Biochemist: What are we starting from?

The target is the bacterial large ribosomal subunit protein bL21: MYAVVETGGKQYKVAKSEIILVERLKAKEGAEVKLSKVLLAKEGNTTHIGNPYLKGSHVVCDVLGSARGDKVIAYKYKKRKSEKKKIGHRQDFTKLKVKEIEIAE

The starting design is an 86-residue minibinder: GEEEKLIYLERQILVVFMDIAIAKSEEEKKKLKKEQFRLVKKLKKMVEKSPKYFDKAIENMKKYQDVLGIEELEKLIEEVKKIKNQ

Computed backbone of the complex, before any changes:
Amino acid sequence: MYAVVETGGKQYKVAKSEIILVERLKAKEGAEVKLSKVLLAKEGNTTHIGNPYLKGSHVVCDVLGSARGDKVIAYKYKKRKSEKKKIGHRQDFTKLKVKEIEIAE
Amino acid sequence: GEEEKLIYLERQILVVFMDIAIAKSEEEKKKLKKEQFRLVKKLKKMVEKSPKYFDKAIENMKKYQDVLGIEELEKLIEEVKKIKNQ
Repeated sequence: MYAVVETGGKQYKVAKSEIILVERLKAKEGAEVKLSKVLLAKEGNTTHIGNPYLKGSHVVCDVLGSARGDKVIAYKYKKRKSEKKKIGHRQDFTKLKVKEIEIAE
Repeated sequence: GEEEKLIYLERQILVVFMDIAIAKSEEEKKKLKKEQFRLVKKLKKMVEKSPKYFDKAIENMKKYQDVLGIEELEKLIEEVKKIKNQ
């Protein structure tokens, strides 16, 4: 069983017990969050497709903490400066553990 | 509405793409590829009849590609762009 959810303008394929990195959320480590923008879900041979979302459905996650995303592709070669060094902190992501996928439709 | 039908069809295609990626047998893959062909053909016909949905269809598929990384979806995006340029 899996679902595709949207958060922070991005989509993620999720399954129970999976750990995912999503765009930063304001939730604190140890908190529980519900991702309500469920685009689709597949349960065995049954496919649920939202339009645009599956109403009443959500994915329950535990916030494990922050993580730094570092997929800085395009710039790496522009190299002249270690570039991008600036921000100082790259807490672009929140680490979530998927606890439950609840599909209402 | 036609926009709702487009979204539904695109997501059906996405599910088939993901199923092919995890299929465990060649027989299952072959069955899924037949379904993929049917759905993709249907999408192309729908977009051809209603060109005003070209940008929306491409935008939706690009969102899925940015996170899901499905190469077959990227190829489909290019095919739809070709229809738009006719």

Structural biologist: All structures and binding outcomes here are computed rather than measured. The binder lays helices 1 and 3 against the target's strands and adjoining loops. On helix 1, R11 lies against target L39, L40, I49 and P52 and hydrogen-bonds to the backbone of L39, G50 and P52. Binder Y8 and Q12 meet target I49, while binder D19 forms a salt bridge with target K42. Helix 3 covers target Q11, Y12 and K13.

Biochemist: For predicted binding, is the binder's Y8D variant an improvement or a regression?

Structural biologist: A regression, with no reliable pose. The helix 1 tyrosine rested on target I49, and a short, charged aspartate is probably a poor partner for that hydrocarbon.

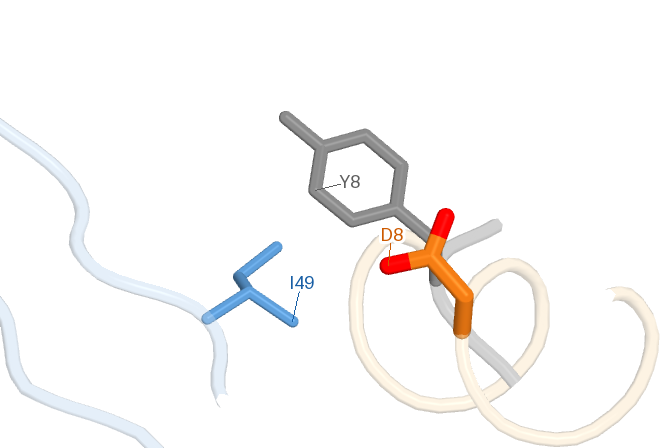
Y8D beside target I49, with the old side chain gray, the new one orange and target residues blue. In every panel, a dashed line is a polar contact in that particular model; the text follows the consensus of the predictions, so the two can differ.

Biochemist: Is R11Y with L14F and D19S predicted to bind more strongly?

Structural biologist: No, far more weakly, and its placement is uncertain. These helix 1 mutations remove R11's hydrogen bonds, enlarge a residue grazing target L40 and give up the bridge to target K42. Any could contribute.

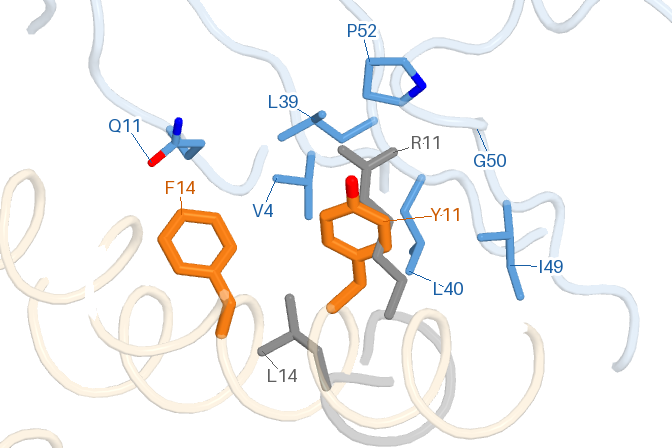
R11Y and L14F near target L39, L40 and I49.

Biochemist: Is R11Y alone expected to bind less well than the working design?

Structural biologist: Yes, much less well, again without a trustworthy pose. This mutation is damaging by itself. A rigid ring may not fit where arginine's flexible chain crossed target L39, L40 and I49.

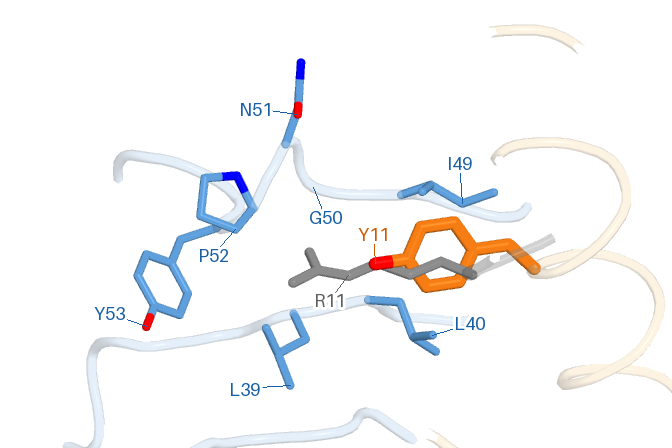
R11Y among target L39, L40, I49 and P52.

Biochemist: What's the predicted binding verdict on I7A?

Structural biologist: Unfavorable: weaker binding, with no dependable placement. This helix 1 isoleucine only brushed target N51, so its contacts hardly explain the loss.

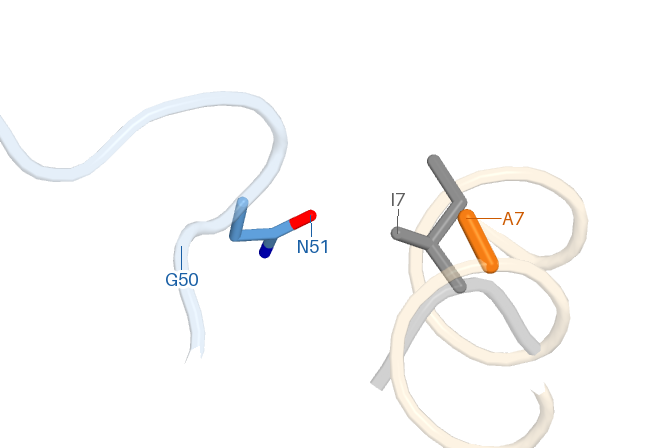
I7A beside target G50 and N51.

Biochemist: Do Y8K, Y53F and K63L together improve or worsen modelled binding?

Structural biologist: They worsen it, leaving the pose unresolved. On helix 3, binder Y53 had no lasting target contact and K63 only skimmed target Q11. Losing the ring against target I49 again is a plausible cause, though not isolated.

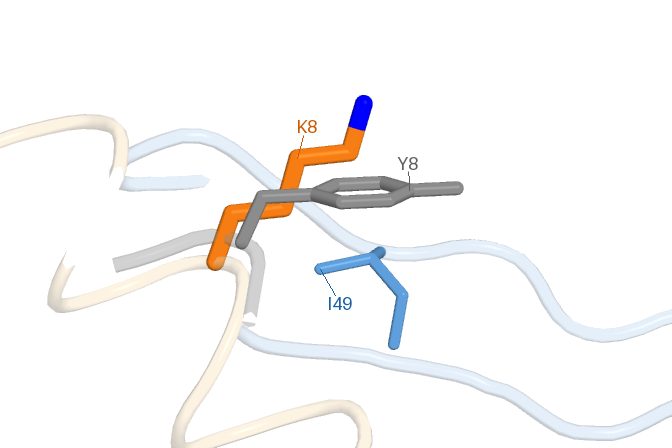
Y8K next to target I49.

Biochemist: Is Y64M with D66P predicted to bind more strongly?

Structural biologist: Yes, and it becomes the working design. On helix 3, D66 made no persistent contact, whereas proline nestles against target K10, Q11 and Y12. M64 keeps little of the tyrosine's contact with Q11, but binder K63 gains a backbone-to-backbone hydrogen bond there.

Binder M18 also reaches target V4 and K13, while Q12 and D19 ease away from target I49 and K42. Proline may shape the backbone to suit this strand, but the mutations share the credit.

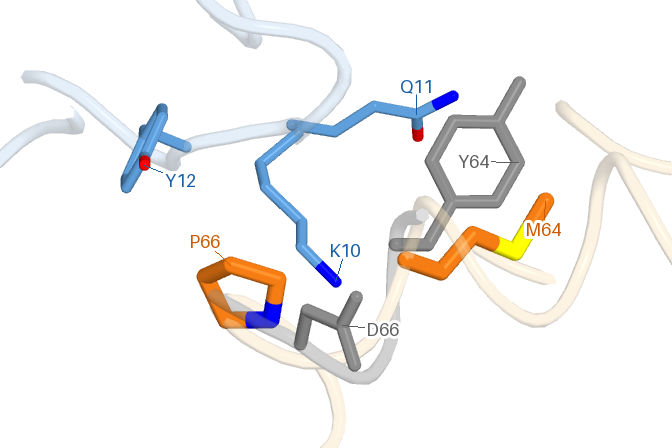
D66P and Y64M by target K10, Q11 and Y12, with the old binder laid onto the new pose.

Biochemist: Should Y8R, R11V and P66R together bind less well than that?

Structural biologist: Yes, the prediction is far worse, with no credible pose. The variant replaces the ring on target I49, shortens the side chain reaching target L39 and P52, and removes the new proline. Their effects can't be separated.

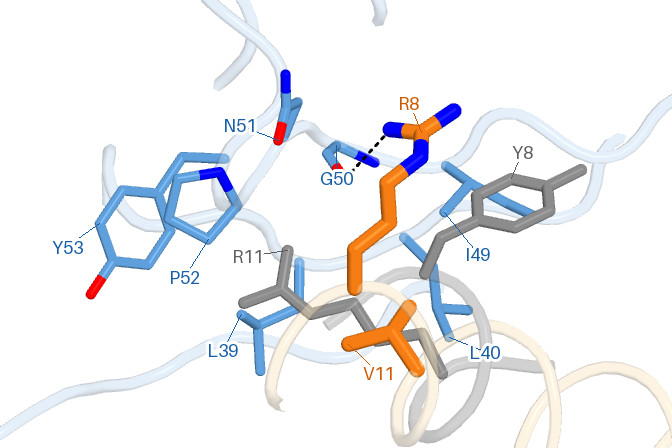
R11V and Y8R near target L39, I49 and P52.

Biochemist: What's the computed verdict on R11W?

Structural biologist: Strongly unfavorable, and the binder can't be placed reliably. As with tyrosine, I infer that a bulky aromatic fits poorly where arginine lay against target L39, I49 and P52.

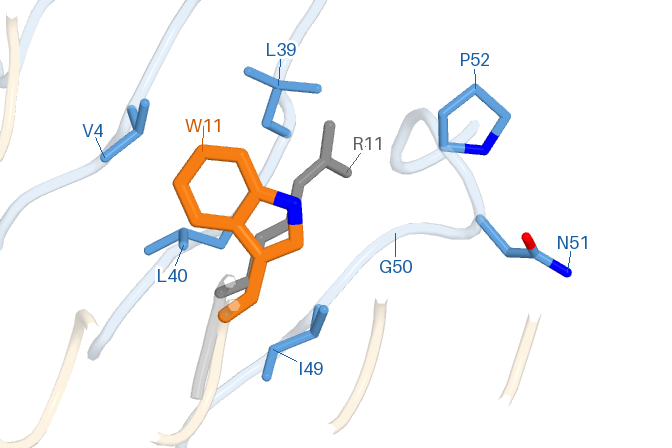
R11W among target L39, L40, I49 and P52.

Biochemist: Is I7F a predicted gain or loss?

Structural biologist: A loss. Phenylalanine gives up isoleucine's light touch on target N51, and binder E4 loses its backbone hydrogen bond to that residue. Binder L14 gains contact with target V4, apparently without compensating. Since alanine also fared worse, isoleucine's size and shape may matter.

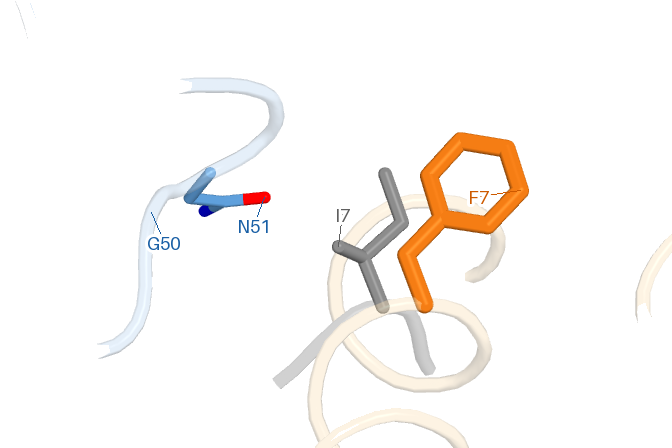
I7F beside target G50 and N51.

Biochemist: Is Q12M with I70P expected to bind more strongly?

Structural biologist: No, far more weakly. Methionine on helix 1 actually makes fuller contact with target I49, and position 70 has no stable contact either way. The contacts don't explain it, though proline might disturb helix 4.

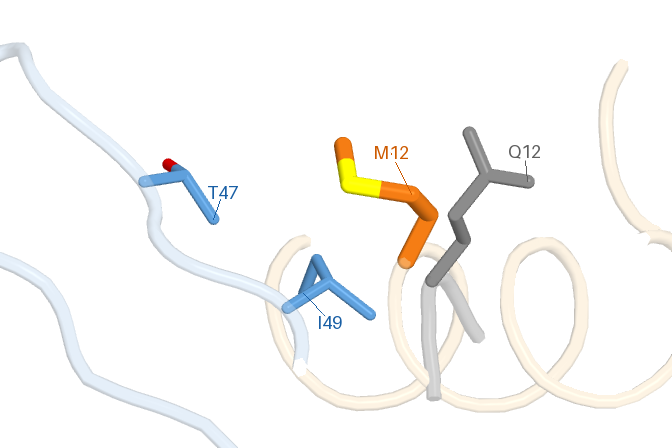
Q12M near target T47 and I49.

Biochemist: Does I22D bind less well in the model?

Structural biologist: No, it binds better, and we carry it forward. The helix 1 isoleucine had no consistent partner, while aspartate forms a salt bridge with target K13. Binder L14 also settles against target V4. Pairing opposite charges likely explains the gain.

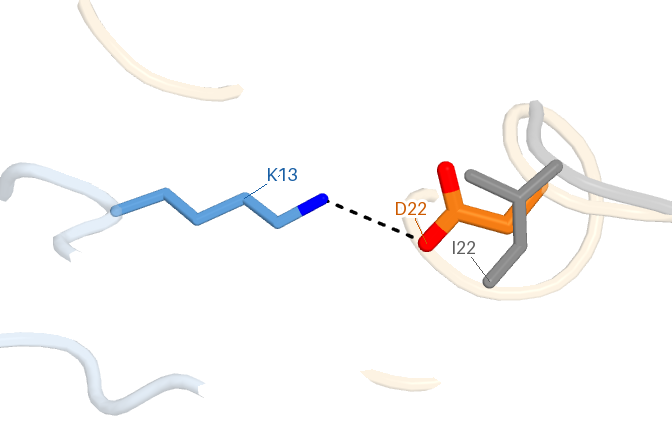
I22D beside target K13.

Biochemist: What's the predicted verdict on L14E, V15I and D22S together?

Structural biologist: Very unfavorable. On helix 1, glutamate only grazes target V4, where leucine fitted closely, and serine loses the bridge to target K13. I15 keeps target L40 but trades T47 for I49. Binder E4 and I7 lose interactions with target N51, and R11 its hydrogen bond to G50. I suspect the lost bridge and a charge beside hydrophobic residues, but neither is isolated.

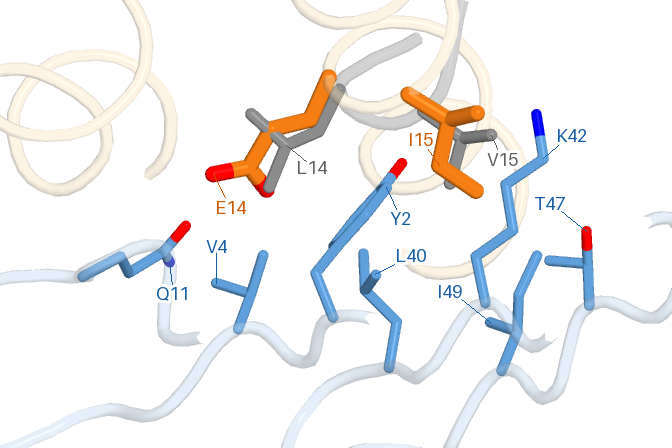
V15I and L14E near target V4, L40, T47 and I49.

Biochemist: Is Y8H with R11L a modelled improvement or regression?

Structural biologist: Neither; it performs on par, so the working design stays. Histidine keeps a ring on target I49 and hydrogen-bonds to the G50 backbone. Leucine still covers target L39, L40 and I49, without arginine's hydrogen bonds. Binder E4 and I7 loosen from target N51, and the D22 bridge goes. Arginine thus seems replaceable, at least alongside H8.

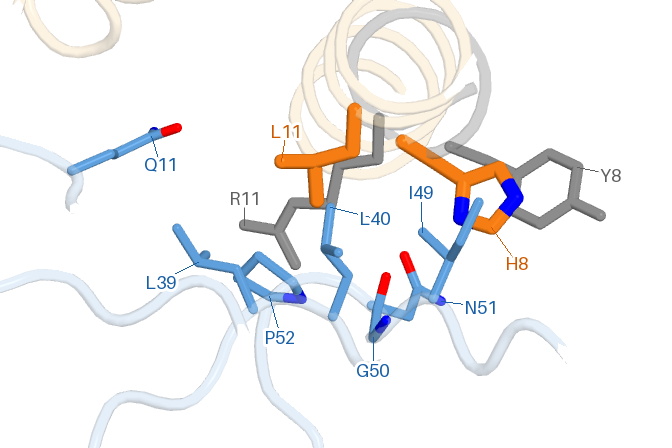
R11L and Y8H near target L39, L40, I49 and G50.

Biochemist: Are R11M, Q36R and V67I together predicted to strengthen binding?

Structural biologist: Yes, and this is the new working design. Methionine retains contact with target L39, L40 and I49 while shedding arginine's hydrogen bonds. On helix 3, the larger I67 adds target V4 and K13 to valine's Q11 and Y12. Position 36, on helix 2, stays out of the interface.

Binder I7 shifts from target N51 to P52, E4 loses its hydrogen bond to N51, and L14 leaves V4. Better nonpolar packing is a reasonable inference, without crediting any single mutation.

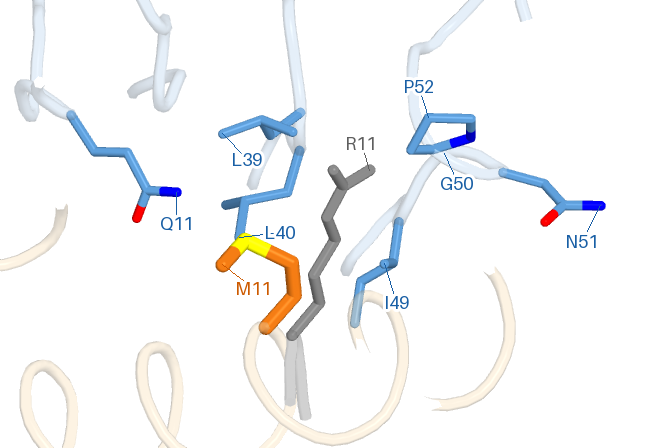
R11M among target L39, L40 and I49.

Biochemist: Is binder E4S with K42E expected to bind less well?

Structural biologist: No, about as well, and it isn't kept. Serine on helix 1 hydrogen-bonds to target N51, which glutamate simply leaned on, and binder L14 regains target V4. Binder position 42, on helix 2, has no regular partner with either charge. The new contacts bring no evident net benefit.

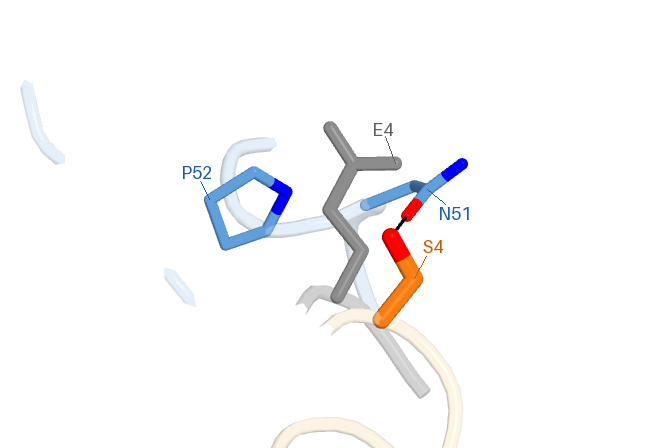
E4S by target N51 and P52.

Biochemist: What's the computed verdict on N60D?

Structural biologist: Indifferent: no real change, so we leave it out. Both side chains on helix 3 only skim target Q11, probably too lightly for charge to matter. Binder V15 loses contact with target T47 at no apparent cost.

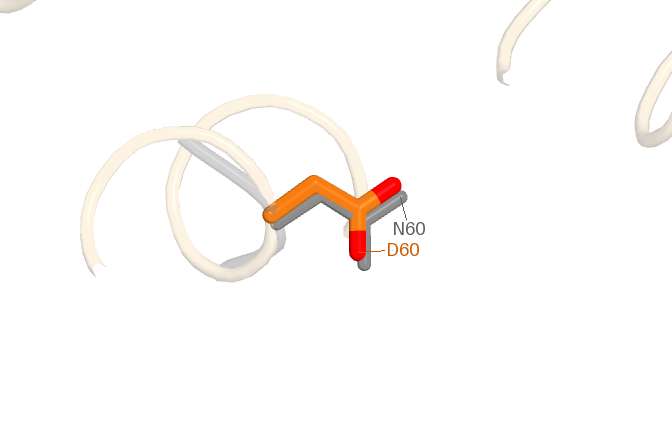
N60D, with no target residue close enough to be drawn.

Biochemist: Which design is best overall?

Structural biologist: The one carrying R11M, I22D, Q36R, Y64M, D66P and V67I. It is predicted to bind far better than the start, with a confidently modelled interface.

Its sequence is: GEEEKLIYLEMQILVVFMDIADAKSEEEKKKLKKERFRLVKKLKKMVEKSPKYFDKAIENMKKMQPILGIEELEKLIEEVKKIKNQ

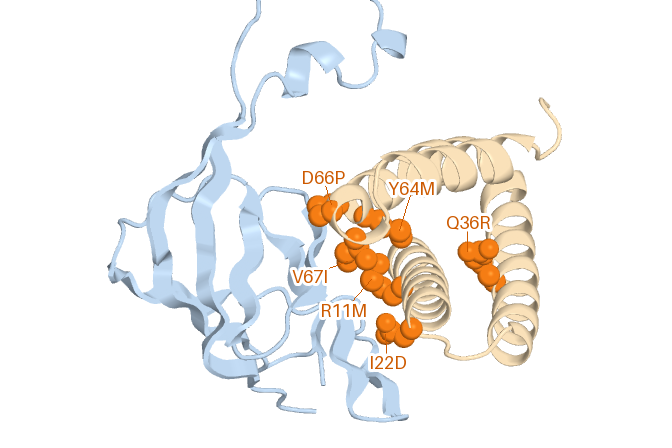
The final complex, target pale blue and binder pale orange, with side chains that differ from the start as orange spheres.

Biochemist: So what does this target want?

Structural biologist: The predictions favor nonpolar packing flanked by charge pairs. On helix 1, that means isoleucine at 7 against target P52, a ring at 8 on I49, and a flexible aliphatic chain such as methionine at 11 across L39, L40 and I49. Binder V15 and M18 extend that surface over target L40, T47, Y2 and V4, while D19 and D22 pair with target K42 and K13.

On helix 3, the models favor P66 and I67 along the target strand from K10 to K13, although both arrived with other mutations. Binder K63 bridges to target E6 and bonds to Q11's backbone.

They disfavor bulky aromatics at binder position 11, alanine or phenylalanine at 7, and aspartate at 8. Other charges at 8 or 14, and proline at 70, are suspect, but appear only in combinations.